Biochemist: A phenylalanine on a strand of our target, a DUF3846 domain-containing protein, meets several side chains of a 68-residue minibinder.

The target is: MDRYMIVIPAKNRAFNMKCDDGDSMKLETLQKLVGGPIEPVPALLSAEWAREKNVDGILLLVNEEGLMNERPLTNQRASEMTAAELVGPAVVAAKRGDELIGFAKPVVETICAEWL

The starting binder is: MKKKLSKEEIEKFVEKYADKIKSHKDFEYFTDIELYYLIYSQINQGVPNNKEPLLEIEEFKKFIEENQ

Computed backbone of the complex, before any changes:
Amino acid sequence: MDRYMIVIPAKNRAFNMKCDDGDSMKLETLQKLVGGPIEPVPALLSAEWAREKNVDGILLLVNEEGLMNERPLTNQRASEMTAAELVGPAVVAAKRGDELIGFAKPVVETICAEWL
Amino acid sequence: MKKKLSKEEIEKFVEKYADKIKSHKDFEYFTDIELYYLIYSQINQGVPNNKEPLLEIEEFKKFIEENQ
């Protein structure tokens, strides 16, 4: 079963990527997408939704050092998903134990329809 | 028949045409890295992304035609 993560640029339309490391994405790919070391930030999703999708939660992955950039761009959509101020590109991943995994395609479509 | 593109081929395309691509409103704020992965996801992974706006860019349309 193919799994996907969602890339949310700060201002442009989101796009999906297929996971490139089994159910997950290689760390190198994630770091390139967010532009630095990864900081996971929990999304504001109900526990019922997480249980229904068989994940422990949804995380937005951002550059840990993003606020140190000279001109950080606010990521409005990612900020609304987490109730935190996030800047730069974000990647949406699922939490499964200590792993970051992608979503099945119908779950990606649900996330995009509800939040993006 | 699908043809996968090498990392270098996609990087060279983005390097050459990033400014042209970013002149479109749908891609104005993309970084070169985001453009690389957008194109990679569409071409090499076959993911149904925002393909229609990219096809409005003549240079991208030619790039696809020459490599498929």

Structural biologist: That is target F15. The binder covers it with its second helix and the loops on either side. All structures here are modelled, so every effect on binding is a prediction, not a measurement. Each mutant is made from the baseline, the best design so far, and only an improvement replaces it.

Biochemist: Which way do the binder edits E34K and V47S shift affinity?

Structural biologist: Sharply downward, by prediction. In the baseline, E34 on the second helix rests against target P9, and loop residue V47 against target Y4 and N16. The mutant finds no reliable placement, so its contacts are unknown and neither edit can be singled out.

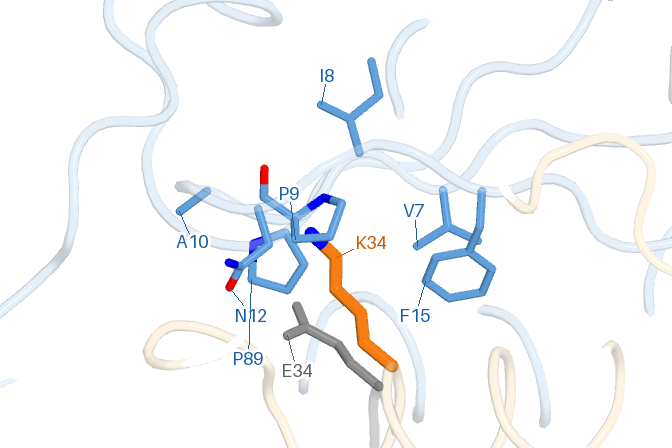
E34K overlaid on the baseline pose near target P9, F15 and P89, with the old side chain gray, the new one orange and target residues blue. Here and below, any dashes link polar atoms that lie close in one sampled model; some don't hold up in repeat predictions, and the text doesn't count them.

Biochemist: Do Y29E and N50G compromise recognition of the target?

Structural biologist: Yes, predicted recognition suffers. E29 keeps the tyrosine's contacts with target K11 and N12. Glycine, however, gives up N50's packing against target R13 and its hydrogen bond to the A14 backbone, and binder D26 loses its bond to target N12. I suspect the glycine, though the pair leaves that open.

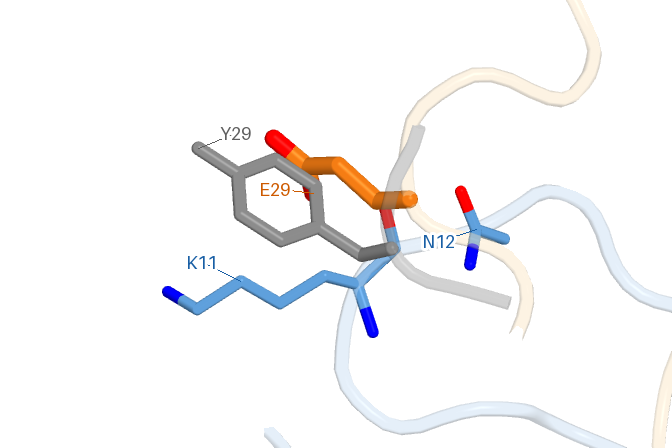
Y29E beside target K11 and N12.

Biochemist: Does the E34L mutant hold the target more tightly?

Structural biologist: Seemingly not; its predicted grip loosens greatly, and no dependable pose emerges. Leucine might seem a natural partner for target P9, but both replacements of E34 accompany large losses, suggesting that its charge or shape matters beyond that contact.

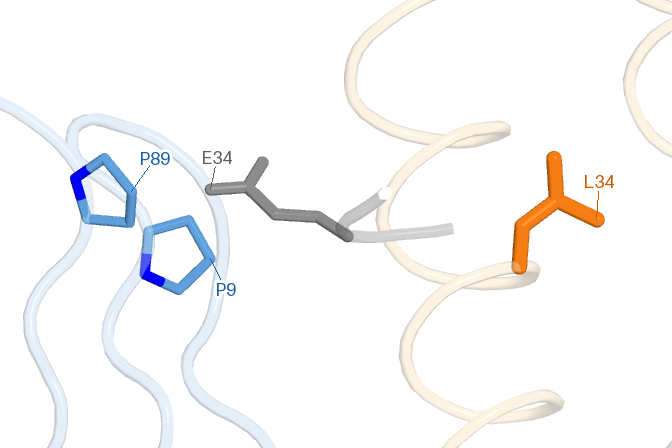
E34L overlaid on the baseline pose near target P9 and P89.

Biochemist: Where does affinity go with D26L and N49V?

Structural biologist: It is predicted to drop. N49 lies against target F15 and N16 and hydrogen-bonds to the N16 backbone; valine has no polar group and only grazes N16. In the other loop, L26 and F30 both lose backbone bonds to target N12. Either edit could be responsible.

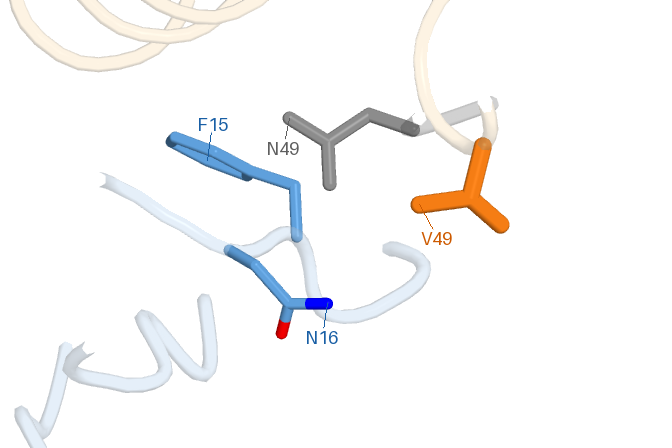
N49V beside target F15 and N16.

Biochemist: Does L38F impair recognition?

Structural biologist: No, predicted recognition is about the same. Leucine and phenylalanine both reach target F15 from the second helix, and the ring apparently adds little. L38 stays.

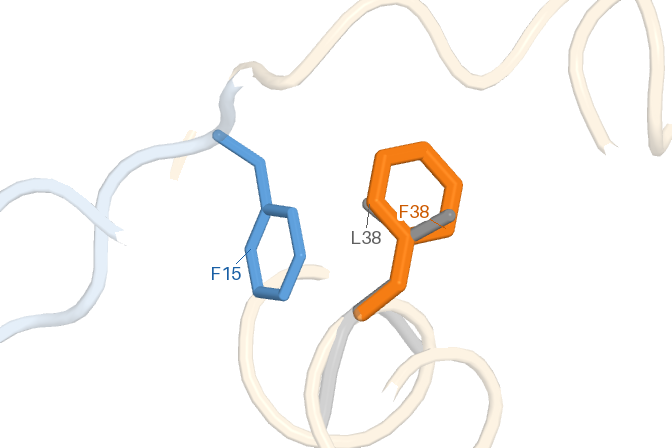
L38F beside target F15.

Biochemist: Does N50Y tighten the hold?

Structural biologist: Seemingly yes; modelled binding improves, and N50Y joins the baseline. The hydrogen bond moves from the backbone of target A14 to that of R13, and tyrosine touches F15 as well as R13. Its broad ring may outweigh the packing lost between binder Y37 and target F15, and between binder S41 and target M17.

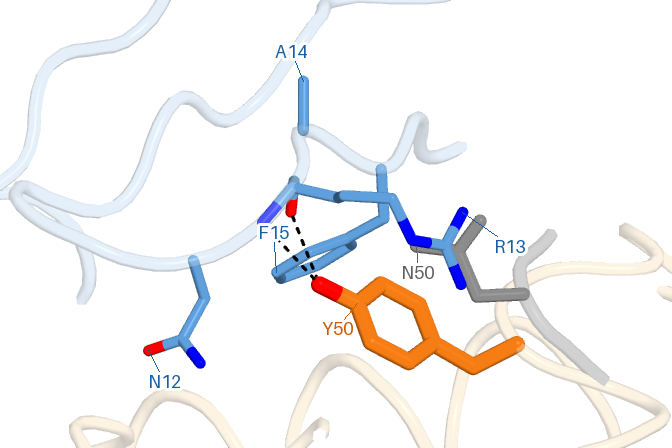
N50Y beside target R13, A14 and F15.

Biochemist: In which direction does Q45A move affinity?

Structural biologist: Steeply downward in the prediction. Q45, on the second helix, makes hydrogen bonds with target K18 that involve each partner's backbone. Alanine still touches K18 but loses the bonds, and binder Y37 slips off target K32. The glutamine probably fastens the helix to the target strand.

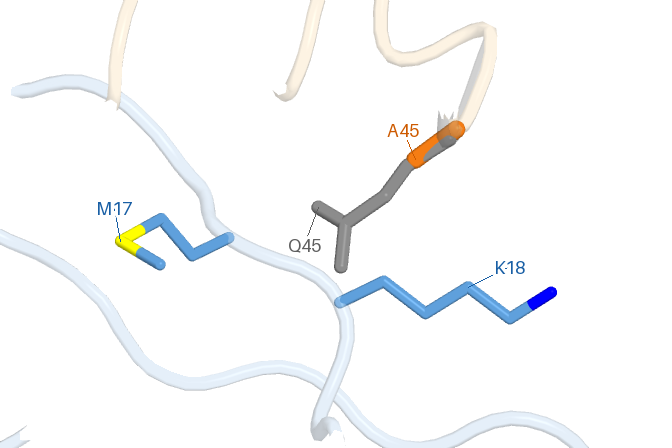
Q45A beside target M17 and K18.

Biochemist: Is recognition compromised by N49E?

Structural biologist: Yes, computed binding weakens. Glutamate keeps the contacts with target F15 and N16 and even adds a hydrogen bond to N16. But binder V47 leaves N16, and the Q45 backbone loses its bond to target K18. The longer, charged side chain may unsettle its neighbours.

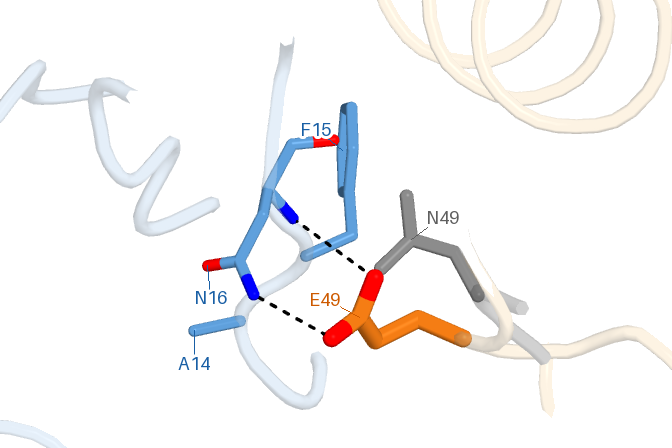
N49E beside target A14, F15 and N16.

Biochemist: Does the mutant with F30M and P53E grip more firmly?

Structural biologist: It is predicted to, and both edits enter the baseline. P53, on the third helix, hardly reaches target R13, whereas glutamate forms a salt bridge with it. M30 keeps the contacts with target N12 and F15 but drops P9, while binder V47 gains target K18. The charge pair is a plausible cause, but it is not isolated here.

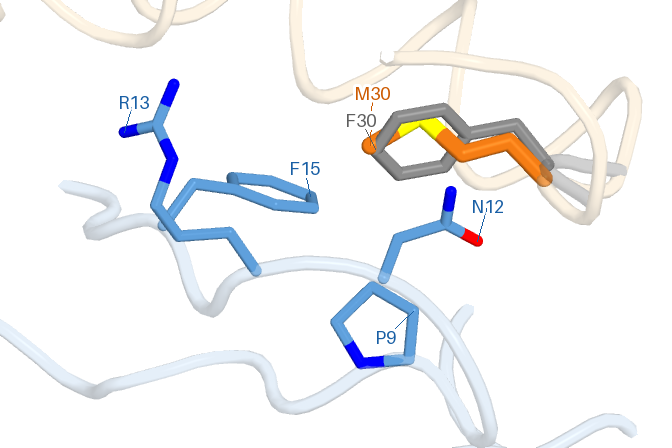
F30M beside target P9, N12, R13 and F15.

Biochemist: How do F27Q and E53L shift affinity?

Structural biologist: Predicted affinity falls a long way, with no trustworthy pose. Leucine cannot keep the salt bridge to target R13, and glutamine replaces a loop ring that only brushes target N12. Either loss might matter.

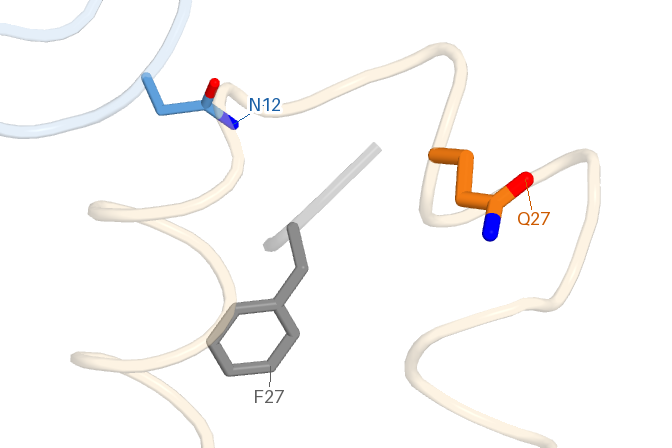
F27Q overlaid on the baseline pose near target N12.

Biochemist: Does L38V harm recognition?

Structural biologist: No, it is essentially unaffected in the model. Valine still meets target F15, and binder Y37 regains that ring. The position seems to accept hydrophobic side chains of several sizes. The baseline keeps leucine.

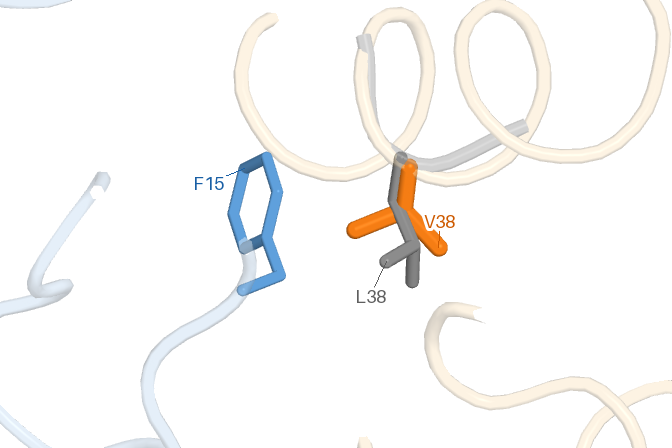
L38V beside target F15.

Biochemist: Does Y50H hold on more tightly?

Structural biologist: Seemingly not; the expected grip is similar, so Y50 stays. Histidine loses target F15 but still lies along R13, hydrogen-bonding to it and to the A14 backbone. Binder Y37 picks up F15, and Y29 bonds to target N12, so the exchanges may balance.

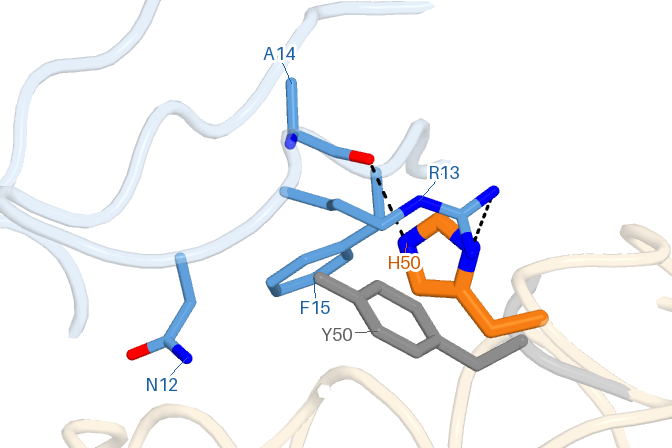
Y50H beside target R13, A14 and F15.

Biochemist: Which way does N49S take affinity?

Structural biologist: Upward, by prediction, and it is carried forward. Serine keeps the contact with target F15 and the bond to the N16 backbone, while its own backbone gains a bond to R13. Binder Y37 regains F15, although V47 and the Q45 backbone let go of target K18. A small polar residue may let this loop sit better.

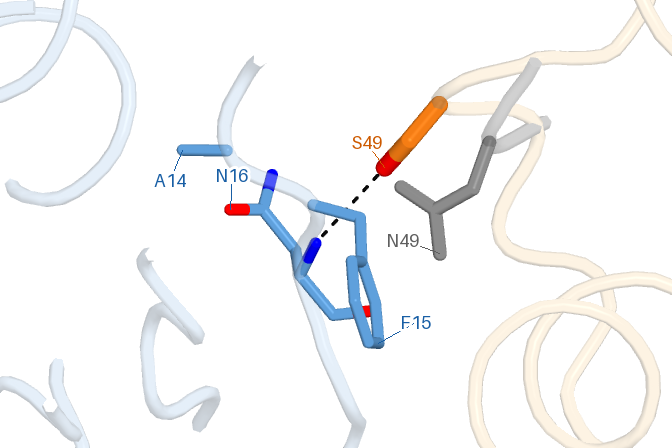
N49S beside target A14, F15 and N16.

Biochemist: Does Y37M compromise recognition?

Structural biologist: Yes, modelled binding is weaker. From the second helix, Y37 spans target F15 and M17 on the strand and T29 and L33 on a helix. Methionine reaches all of these plus K32, so the contacts alone don't explain the drop. Perhaps a rigid ring fills this largely hydrophobic patch better.

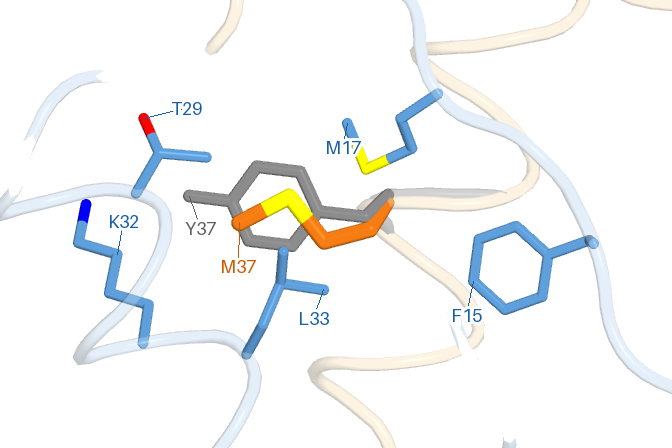
Y37M among target F15, M17, T29, K32 and L33.

Biochemist: Is the hold tighter with I33K and E53N?

Structural biologist: Seemingly not; it is predicted to be far looser. K33, like the isoleucine, lies against target K32, but now brings like charges together. N53 reduces the salt bridge with target R13 to a hydrogen bond, and binder S49 loses its bond to the target N16 backbone. Both changes in charge could contribute.

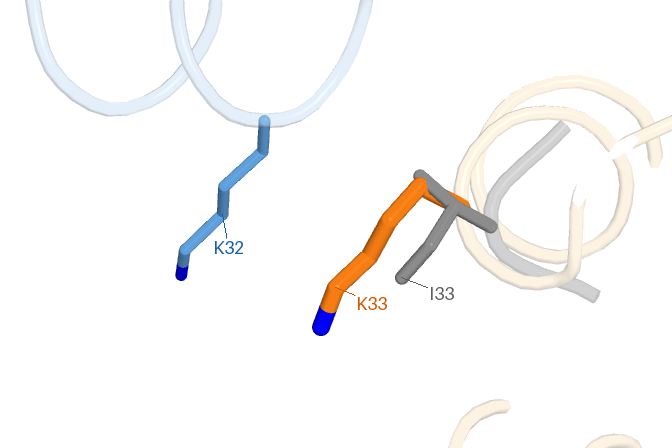
I33K beside target K32.

Biochemist: What direction do you predict for F27H?

Structural biologist: Downward; computed affinity drops severely. Either ring only skims target N12, and binder Y29 gains a contact with target L73, so the interface offers no clear explanation. F27 may support the shape of the binder's own loop, which would also fit the mutant containing F27Q.

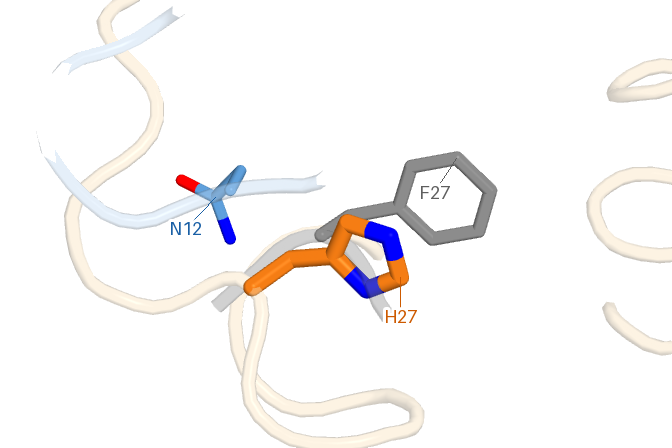
F27H beside target N12.

Biochemist: Which design comes out best overall?

Structural biologist: The one carrying F30M, N49S, N50Y and P53E. It is predicted to bind far better than the start, with a confidently modelled interface.

Its sequence is: MKKKLSKEEIEKFVEKYADKIKSHKDFEYMTDIELYYLIYSQINQGVPSYKEELLEIEEFKKFIEENQ

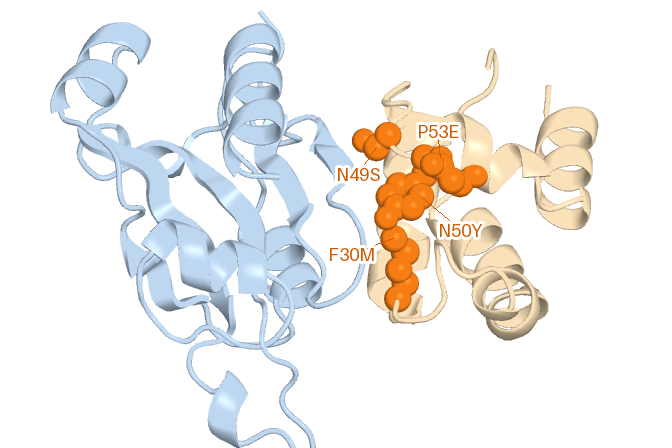
The final complex, with the target pale blue, the binder pale orange and the side chains changed by F30M, N49S, N50Y and P53E as orange spheres.

Biochemist: So what does this target want from a binder?

Structural biologist: The predictions favor hydrophobic cover over target F15 and M17, bordered by hydrogen bonds along the stretch from N12 to K18. On the binder's second helix, that means tyrosine at 37, leucine, valine or phenylalanine at 38, glutamine at 45, and glutamate kept at 34. The following loop does best with a small polar serine at 49 and a hydrogen-bonding ring, tyrosine or histidine, at 50. Glutamate at 53, facing target R13, is favored together with methionine at 30.

The predictions argue against leucine at 34, alanine at 45, methionine at 37, glutamate at 49, and replacing F27, however slight its contact looks. Less certainly, because those edits come in pairs, they discourage a positive charge facing target K32, valine at 49, glycine at 50 and losing the acid at 53.